Helical minibinder variants against a Halobaculum pyridoxamine 5'-phosphate oxidase family protein

A phenylalanine on a short helix marked the middle of the binding site, with hydrophobic strand residues beside it and charged side chains farther out. The target was a pyridoxamine 5'-phosphate oxidase family protein, possibly a single domain of it, from an unclassified Halobaculum. All structures were models, and effects on binding were predicted from their interfaces rather than measured.

Target sequence: MTHRTGDVDALVDNEMSETALEAALREHGTGVLSLANDGEAYAIPVSFGYDGERCYFVFIGYHEPSTKSTFAESTERATLTVYDVDGRDDWHSVNVRGRLTKLGEDDWTAAREAIGDNGWYPGLFRGADPRGRVDLWALEVEELTGYESA

Starting binder, 68 residues: RKRKITKEELKKIEKRLQKFLKAQEEALRKAEESGDDEEIKNAKQRLELIKVIAKKALKQYKEMAKQQ

Computed backbone of the complex, before any changes:
């Protein structure tokens, strides 16, 4: 079917193209990471980097046990939600889903480079202990979906 | 649209970021004293990461303070 009625199109939001999804991830540097542990959800605001295949996160200034490290270690697949709302007819929302892993030392250089383009580092230090742990995590981008205003 | 902060807030932020850098420099010195090559490598990586993040955060905070 090559055509829909204008009224129906006005009632539904558009799925974002792959190009638009990629652009959103490269432009944004913050989002909400949703984690799971034994049926309990835990969502945290994060700063992230993106290199085309993975999203990278810094967990900084914490001591174990911590809720976020416990939940991250228990989560097999996580969701990173990135969105921007400038008005009722000017918004987009992206979900990034995939496997969440703690990075080993050999991966830190690539992660550091991707994180370097993050746009919101100030929130990263809130509540952090300068003597606490610093760890890097990656979300493998297995599913990338999003919607935007018409 | 940029958020704004006061010059006094900026000063507190600078001091806090310096504490993170100093803590990582101390961790590297302790790792070097231990002689553990893996520990030294890890401490160097953390210091470099914190330098990058702190530098970019400070640049953002200074921009937020310019509108005073």
């Amino acid at each position: 079917m090559t055509h829909r009625t204008g009224d129906v199109d006005a009632l539904v939001d558009n799925e974002m193209s792959e190009t638009a999804l990629e652009a959103a991830l490269r432009e944004h540097g913050t989002g909400v990471l949703s984690l799971a542990n034994d049926g309990e959800a835990y969502a945290i605001p994060v700063s992230f980097g993106y290199d085309g295949e993975r999203c990278y996160f810094v967990f900084i200034g914490y001591h174990e046990p911590s809720t976020k490290s416990t939940f991250a270690e228990s989560t097999e697949r996580a969701t990173l939600t990135v969105y921007d709302v400038d008005g009722r007819d000017d918004w987009h929302s992206v979900n990034v889903r995939g496997r969440l892993t703690k990075l080993g030392e050999d991966d830190w250089t690539a992660a550091r480079e991707a994180i370097g383009d993050n746009g919101w580092y100030p929130g990263l230090f809130r509540g952090a202990d300068p003597r606490g742990r610093v760890d890097l995590w990656a979300l493998e981008v297995e599913e990338l979906t999003g919607y935007e205003s018409a | 649209r940029k958020r704004k902060i006061t010059k006094e807030e900026l000063k507190k932020i600078e001091k806090r970021l310096q504490k993170f850098l100093k803590a990582q420099e101390e961790a590297l010195r302790k790792a070097e004293e231990s002689g553990d090559d893996e520990e030294i490598k890890n401490a160097k990586q953390r210091l470099e990461l914190i330098k990058v993040i702190a530098k970019k955060a400070l640049k953002q905070y200074k921009e937020m303070a310019k509108q005073q």

Below, Val58, Ile60 and all residues numbered above 100 belong to the target, including that phenylalanine, Phe125. The rest belong to the binder, which met the target with two helices. Each variant was made from the best design so far, the incumbent, and compared with it.

1. Histidine in place of Arg3 left computed binding about the same. Neither side chain, in the binder's N-terminal loop, made steady contact with the target. The starting design remained the incumbent.

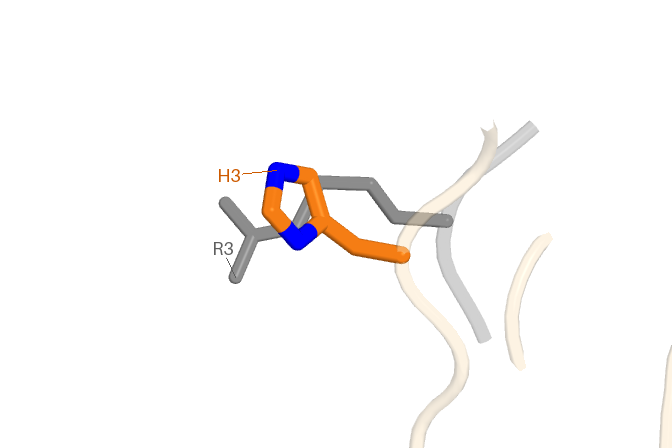
Histidine in place of Arg3, with the old binder laid onto the new pose and no target residue near enough to draw; close-ups show old side chains in gray, new ones in orange and target residues in blue. Dashes in these pictures mark polar contacts in a single prediction; the text goes by what most predictions agree on, which may be fewer bonds.

2. With valine in place of Asn42 on helix 2, predicted affinity hardly moved. Valine still lay against the target's Glu105 but could not make asparagine's hydrogen bond to it, which suggested that this bond contributed little. The change was not kept.

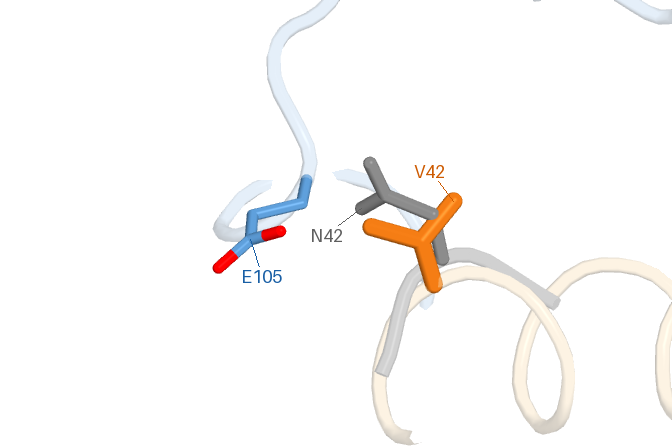
Valine in place of Asn42, with target Glu105.

3. Arginine in place of Lys41, proline in place of Arg46 and isoleucine in place of Gln60 were together strongly disfavored by the calculation and discarded. The variant could not be placed reliably on the target. Lys41 had formed a salt bridge with Asp106, Arg46 had touched Trp108 and hydrogen-bonded to the Val134 backbone, and Gln60 had bonded to the backbone of Gly119 and Tyr121. Proline within helix 2 was a plausible cause, though it was not tested alone.

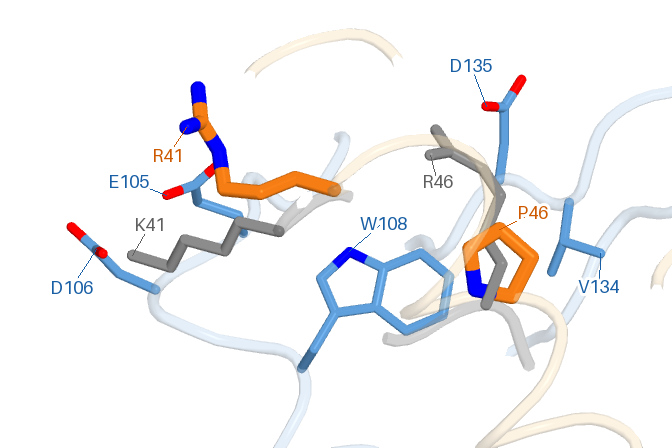
Proline in place of Arg46 and arginine in place of Lys41, with target Glu105, Asp106, Trp108, Val134 and Asp135.

4. Tyrosine in place of Phe20 made a far poorer predicted binder and was dropped. From helix 1, phenylalanine had nestled among Ile60, Phe125, Ala128, Asp129 and Pro130. The variant's binding position was uncertain, but this largely nonpolar pocket may have lacked room or a partner for the added hydroxyl.

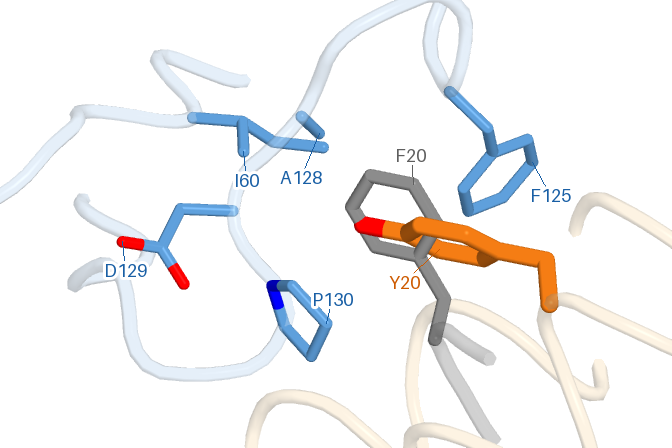
Tyrosine in place of Phe20, with target Ile60, Phe125, Ala128, Asp129 and Pro130.

5. Valine in place of Glu48 performed much like the incumbent in silico and was not adopted. Both residues rested against Arg112 from helix 2, so a negative charge seemed unnecessary there.

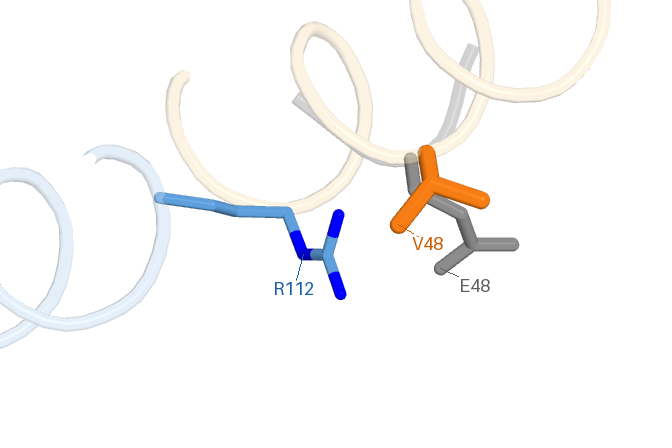
Valine in place of Glu48, with target Arg112.

6. Histidine in place of Glu38, asparagine in place of Gln60 and leucine in place of Tyr61 left predicted affinity roughly level. On helix 2, histidine removed a negative charge near Glu105, while Asn60 kept only a contact with Trp120 and Leu61 lost hold of Pro122. Backbone hydrogen bonds from Lys56, Gln60 and Tyr61 disappeared. Either these mattered little or the charge relief offset their loss. The incumbent stood.

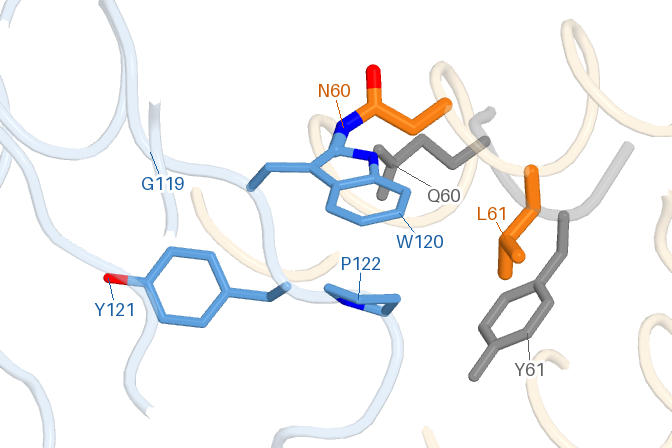
Asparagine in place of Gln60 and leucine in place of Tyr61, with target Gly119, Trp120, Tyr121 and Pro122.

7. Methionine in place of Ala54 was neither favored nor disfavored by the calculation. Despite its length, it only grazed Phe125 from helix 2, as alanine had. Alanine stayed.

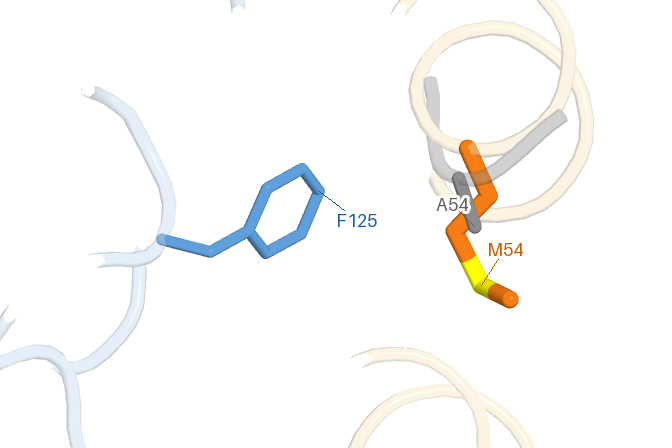
Methionine in place of Ala54, with target Phe125.

8. Valine in place of Ala54 increased predicted affinity, and this variant became the incumbent. Valine made firm contact with Phe125, and Arg46 gained a salt bridge to Asp135. Bulk branching close to the backbone apparently filled a space that flexible methionine had not.

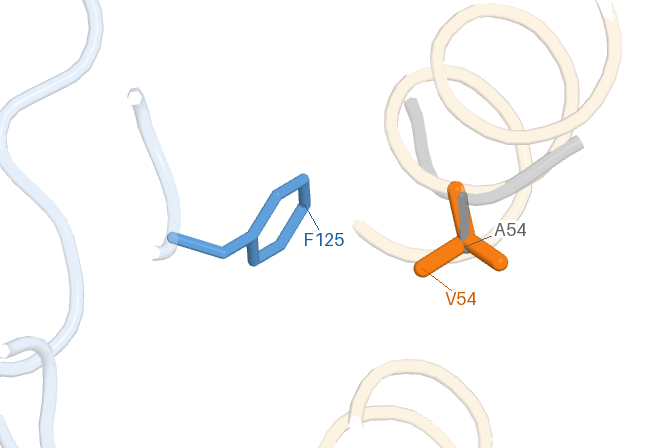
Valine in place of Ala54, with target Phe125.

9. With leucine in place of Phe20, computed binding went down sharply. Leucine reached only Phe125. Nearby, Arg16 lost its hydrogen bonds to the backbone of Phe125 and Ala128, and Lys19 left Pro130. The full aromatic ring seemed necessary to seat helix 1, and it was retained.

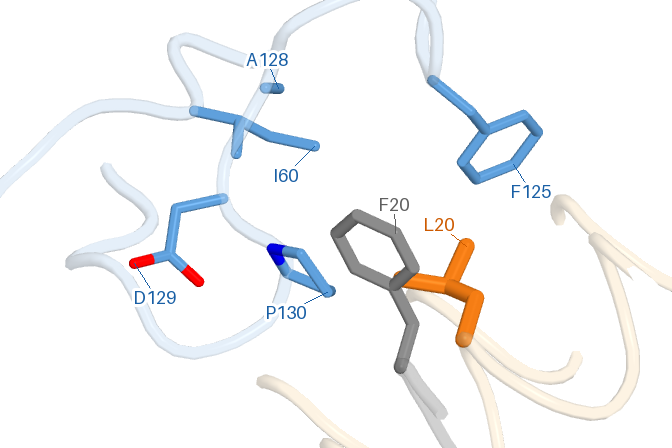
Leucine in place of Phe20, with target Ile60, Phe125, Ala128, Asp129 and Pro130.

10. Methionine in place of Leu49 underperformed by a wide margin in silico and was set aside. It kept leucine's contacts with Trp108, Arg112 and Leu136 and added Ala111 and Ile115. On the other helix, however, Arg16, Lys19 and Phe20 lost contacts with the loop from Ala128 to Pro130. The longer side chain may have shifted the whole binder.

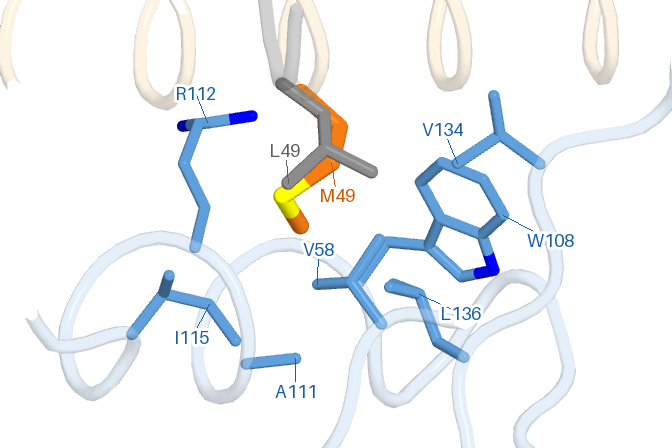
Methionine in place of Leu49, with target residues including Trp108, Ala111, Arg112, Ile115 and Leu136.

11. Glutamate in place of Arg1, leucine in place of Phe20 and glutamate in place of Gln45 greatly decreased predicted affinity, and none was kept. No dependable model of the complex emerged. Arg1 had made no lasting contact, whereas Gln45 had touched Trp108 and bonded to the backbone of acidic Glu105. Leu20 had already been costly alone and could have accounted for the result.

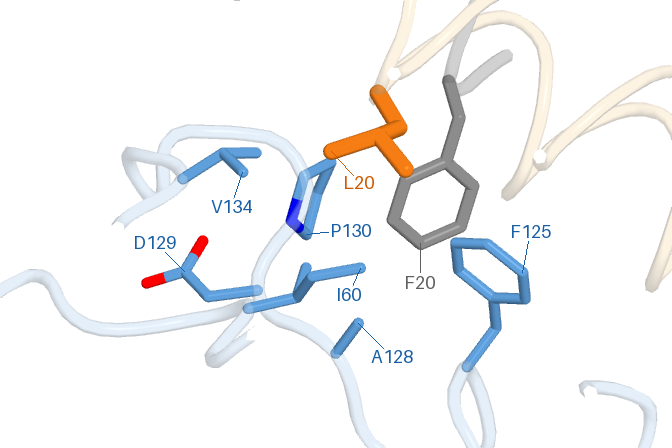
Leucine in place of Phe20, with target Ile60, Phe125, Ala128, Asp129, Pro130 and Val134.

12. Lysine in place of Leu17 on helix 1 gave a poorer predicted binder and was not taken up. Lysine still touched Phe125, but its charge probably suited that greasy patch less well. Farther away, Gln45 lost its hydrogen bond to Glu105 and Arg46 its salt bridge to Asp135.

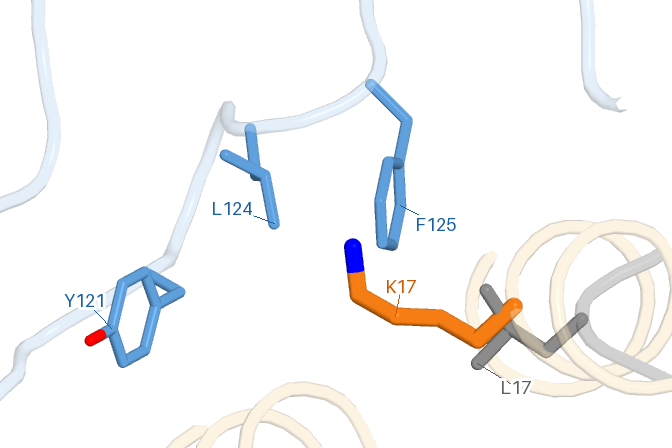
Lysine in place of Leu17, with target Tyr121, Leu124 and Phe125.

13. Computed binding went down steeply with alanine in place of Ile50. Isoleucine had reached from helix 2 to the target's strand residues Ile60 and Val134, and alanine reached neither. Phe20 and Ala23 also lost loop contacts, as though the resulting cavity had unsettled helix 1. Isoleucine stayed.

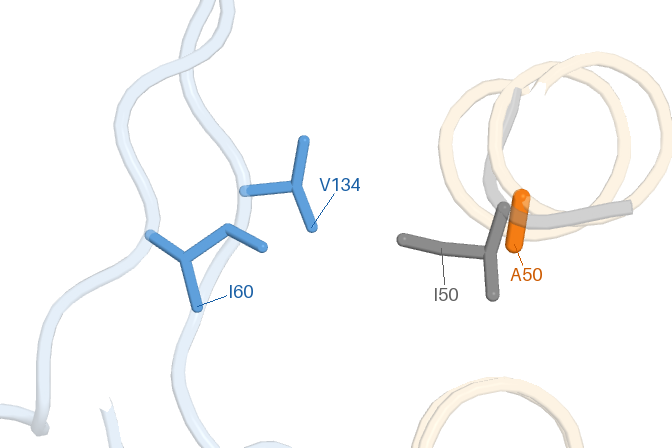
Alanine in place of Ile50, with target Ile60 and Val134.

14. Leucine in place of Glu26, isoleucine in place of Leu49 and glycine in place of Val52 were jointly disfavored by the calculation and dropped. Ile49 kept leucine's partners, but the salt bridge from Glu26 on helix 1 to Arg131 vanished, as did Val52's contact with Arg112 and Gln45's bond to Glu105. Glycine may also have loosened helix 2. The individual effects could not be separated.

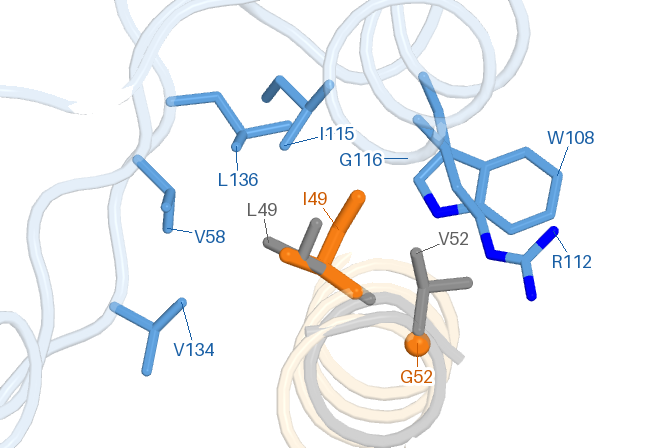
Isoleucine in place of Leu49 and glycine in place of Val52, with target residues including Trp108, Arg112 and Leu136.

15. Methionine in place of Lys2 made no appreciable difference to predicted affinity. Neither residue engaged the target consistently from the N-terminal loop, and the incumbent was unchanged.

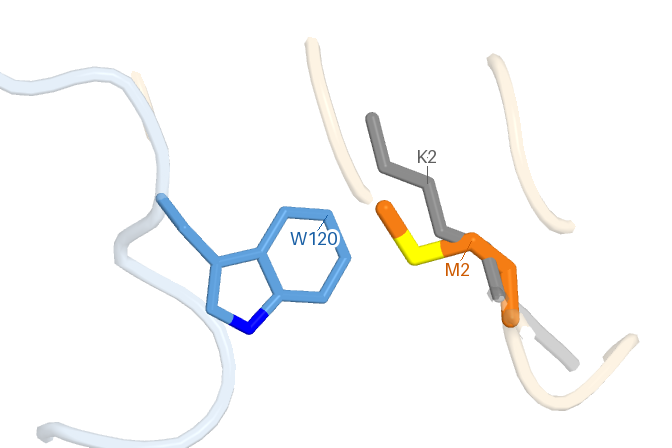
Methionine in place of Lys2, with target Trp120.

16. A variant with glycine in place of Glu26, aspartate in place of Glu48 and proline in place of Ala57 underperformed in silico and was discarded. Asp48 still met Arg112, but the Arg131 salt bridge was lost, and Pro57 touched Trp120 where alanine had touched Phe125. Gln45 and Arg46 lost contacts too. Glycine and proline both tend to destabilize helices, so either could have contributed.

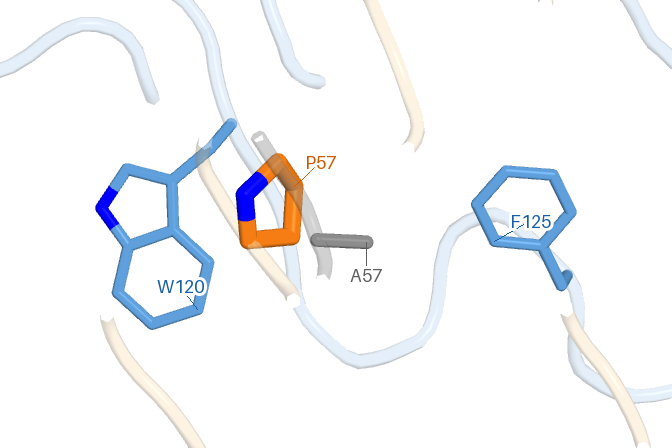
Proline in place of Ala57, with target Trp120 and Phe125.

17. Asparagine in place of Gln45 was favored by the calculation and carried forward. It preserved the Trp108 contact and the hydrogen bond to the Glu105 backbone, and it also bonded to the Glu105 side chain. The shorter amide seemed better positioned for this acidic edge.

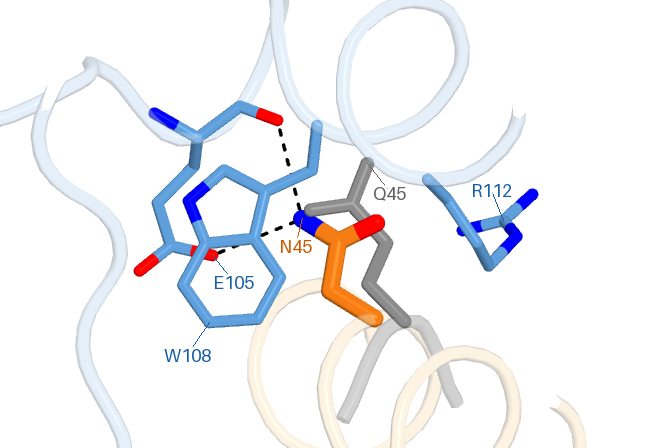
Asparagine in place of Gln45, with target Glu105, Trp108 and Arg112.

18. With leucine in place of Arg1, arginine in place of Gln24 and leucine in place of Ile53, computed binding went up, and all were kept. Leu1 stayed off the target. On helix 1, Arg24 hydrogen-bonded to the backbone of Pro130, which glutamine had only brushed. Leu53 lay against Val58, Tyr121, Leu124 and Phe125, as Ile53 had at the start, although in the incumbent it had reached only Phe125. Ala23 gained contact with Arg131, while Leu49 left Arg112 and Met64 left Pro122. No single change could be credited.

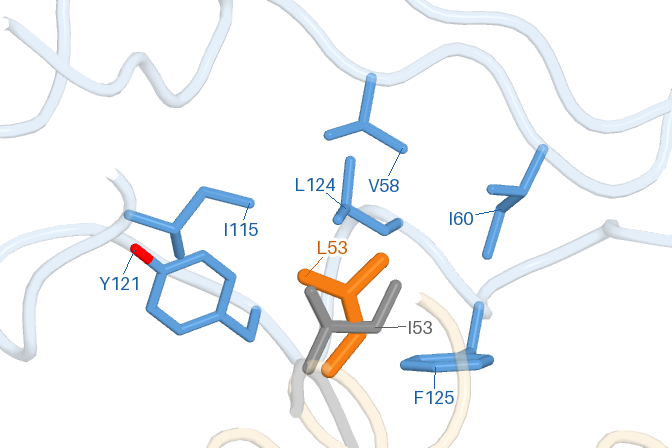
Leucine in place of Ile53, with target residues including Val58, Tyr121, Leu124 and Phe125.

That variant was the best overall and a far better predicted binder than the starting design. It carried Leu1, Arg24, Asn45, Leu53 and Val54.

Final binder: LKRKITKEELKKIEKRLQKFLKAREEALRKAEESGDDEEIKNAKNRLELIKVLVKKALKQYKEMAKQQ

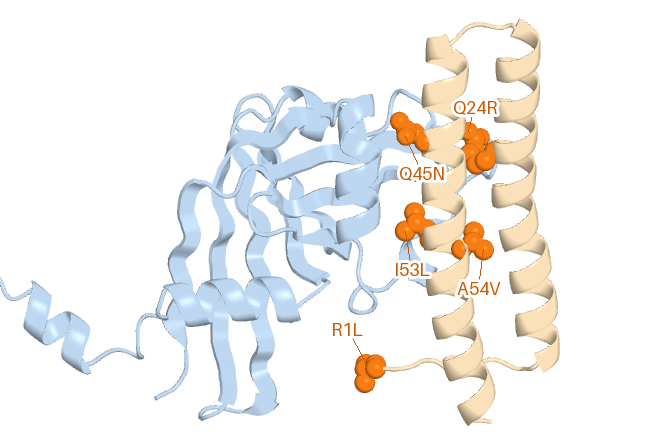
The final complex, with the target in pale blue, the binder in pale orange and side chains that differ from the start as orange spheres.

The predictions favored a closely fitted hydrophobic center around the target's Phe125 and neighboring strands. On the binder, this meant phenylalanine at 20, leucine at 17 and 49, isoleucine at 50 and compact, branched valine at 54, with leucine at 53 supported only in combination. At the rim they favored asparagine at 45 against Glu105. The best model also held Arg16 and Arg24 against the target's backbone and paired Glu26 with Arg131, Lys41 with Asp106 and Arg46 with Glu105 and Asp135, though none of these was tested alone. Positions 2, 3, 42 and 48 tolerated change.

The predictions argued against tyrosine or leucine at 20, a positive charge at 17, methionine at 49 and a small side chain at 50. Proline or glycine in the helices appeared only in disfavored combinations, making them suspect rather than proven causes.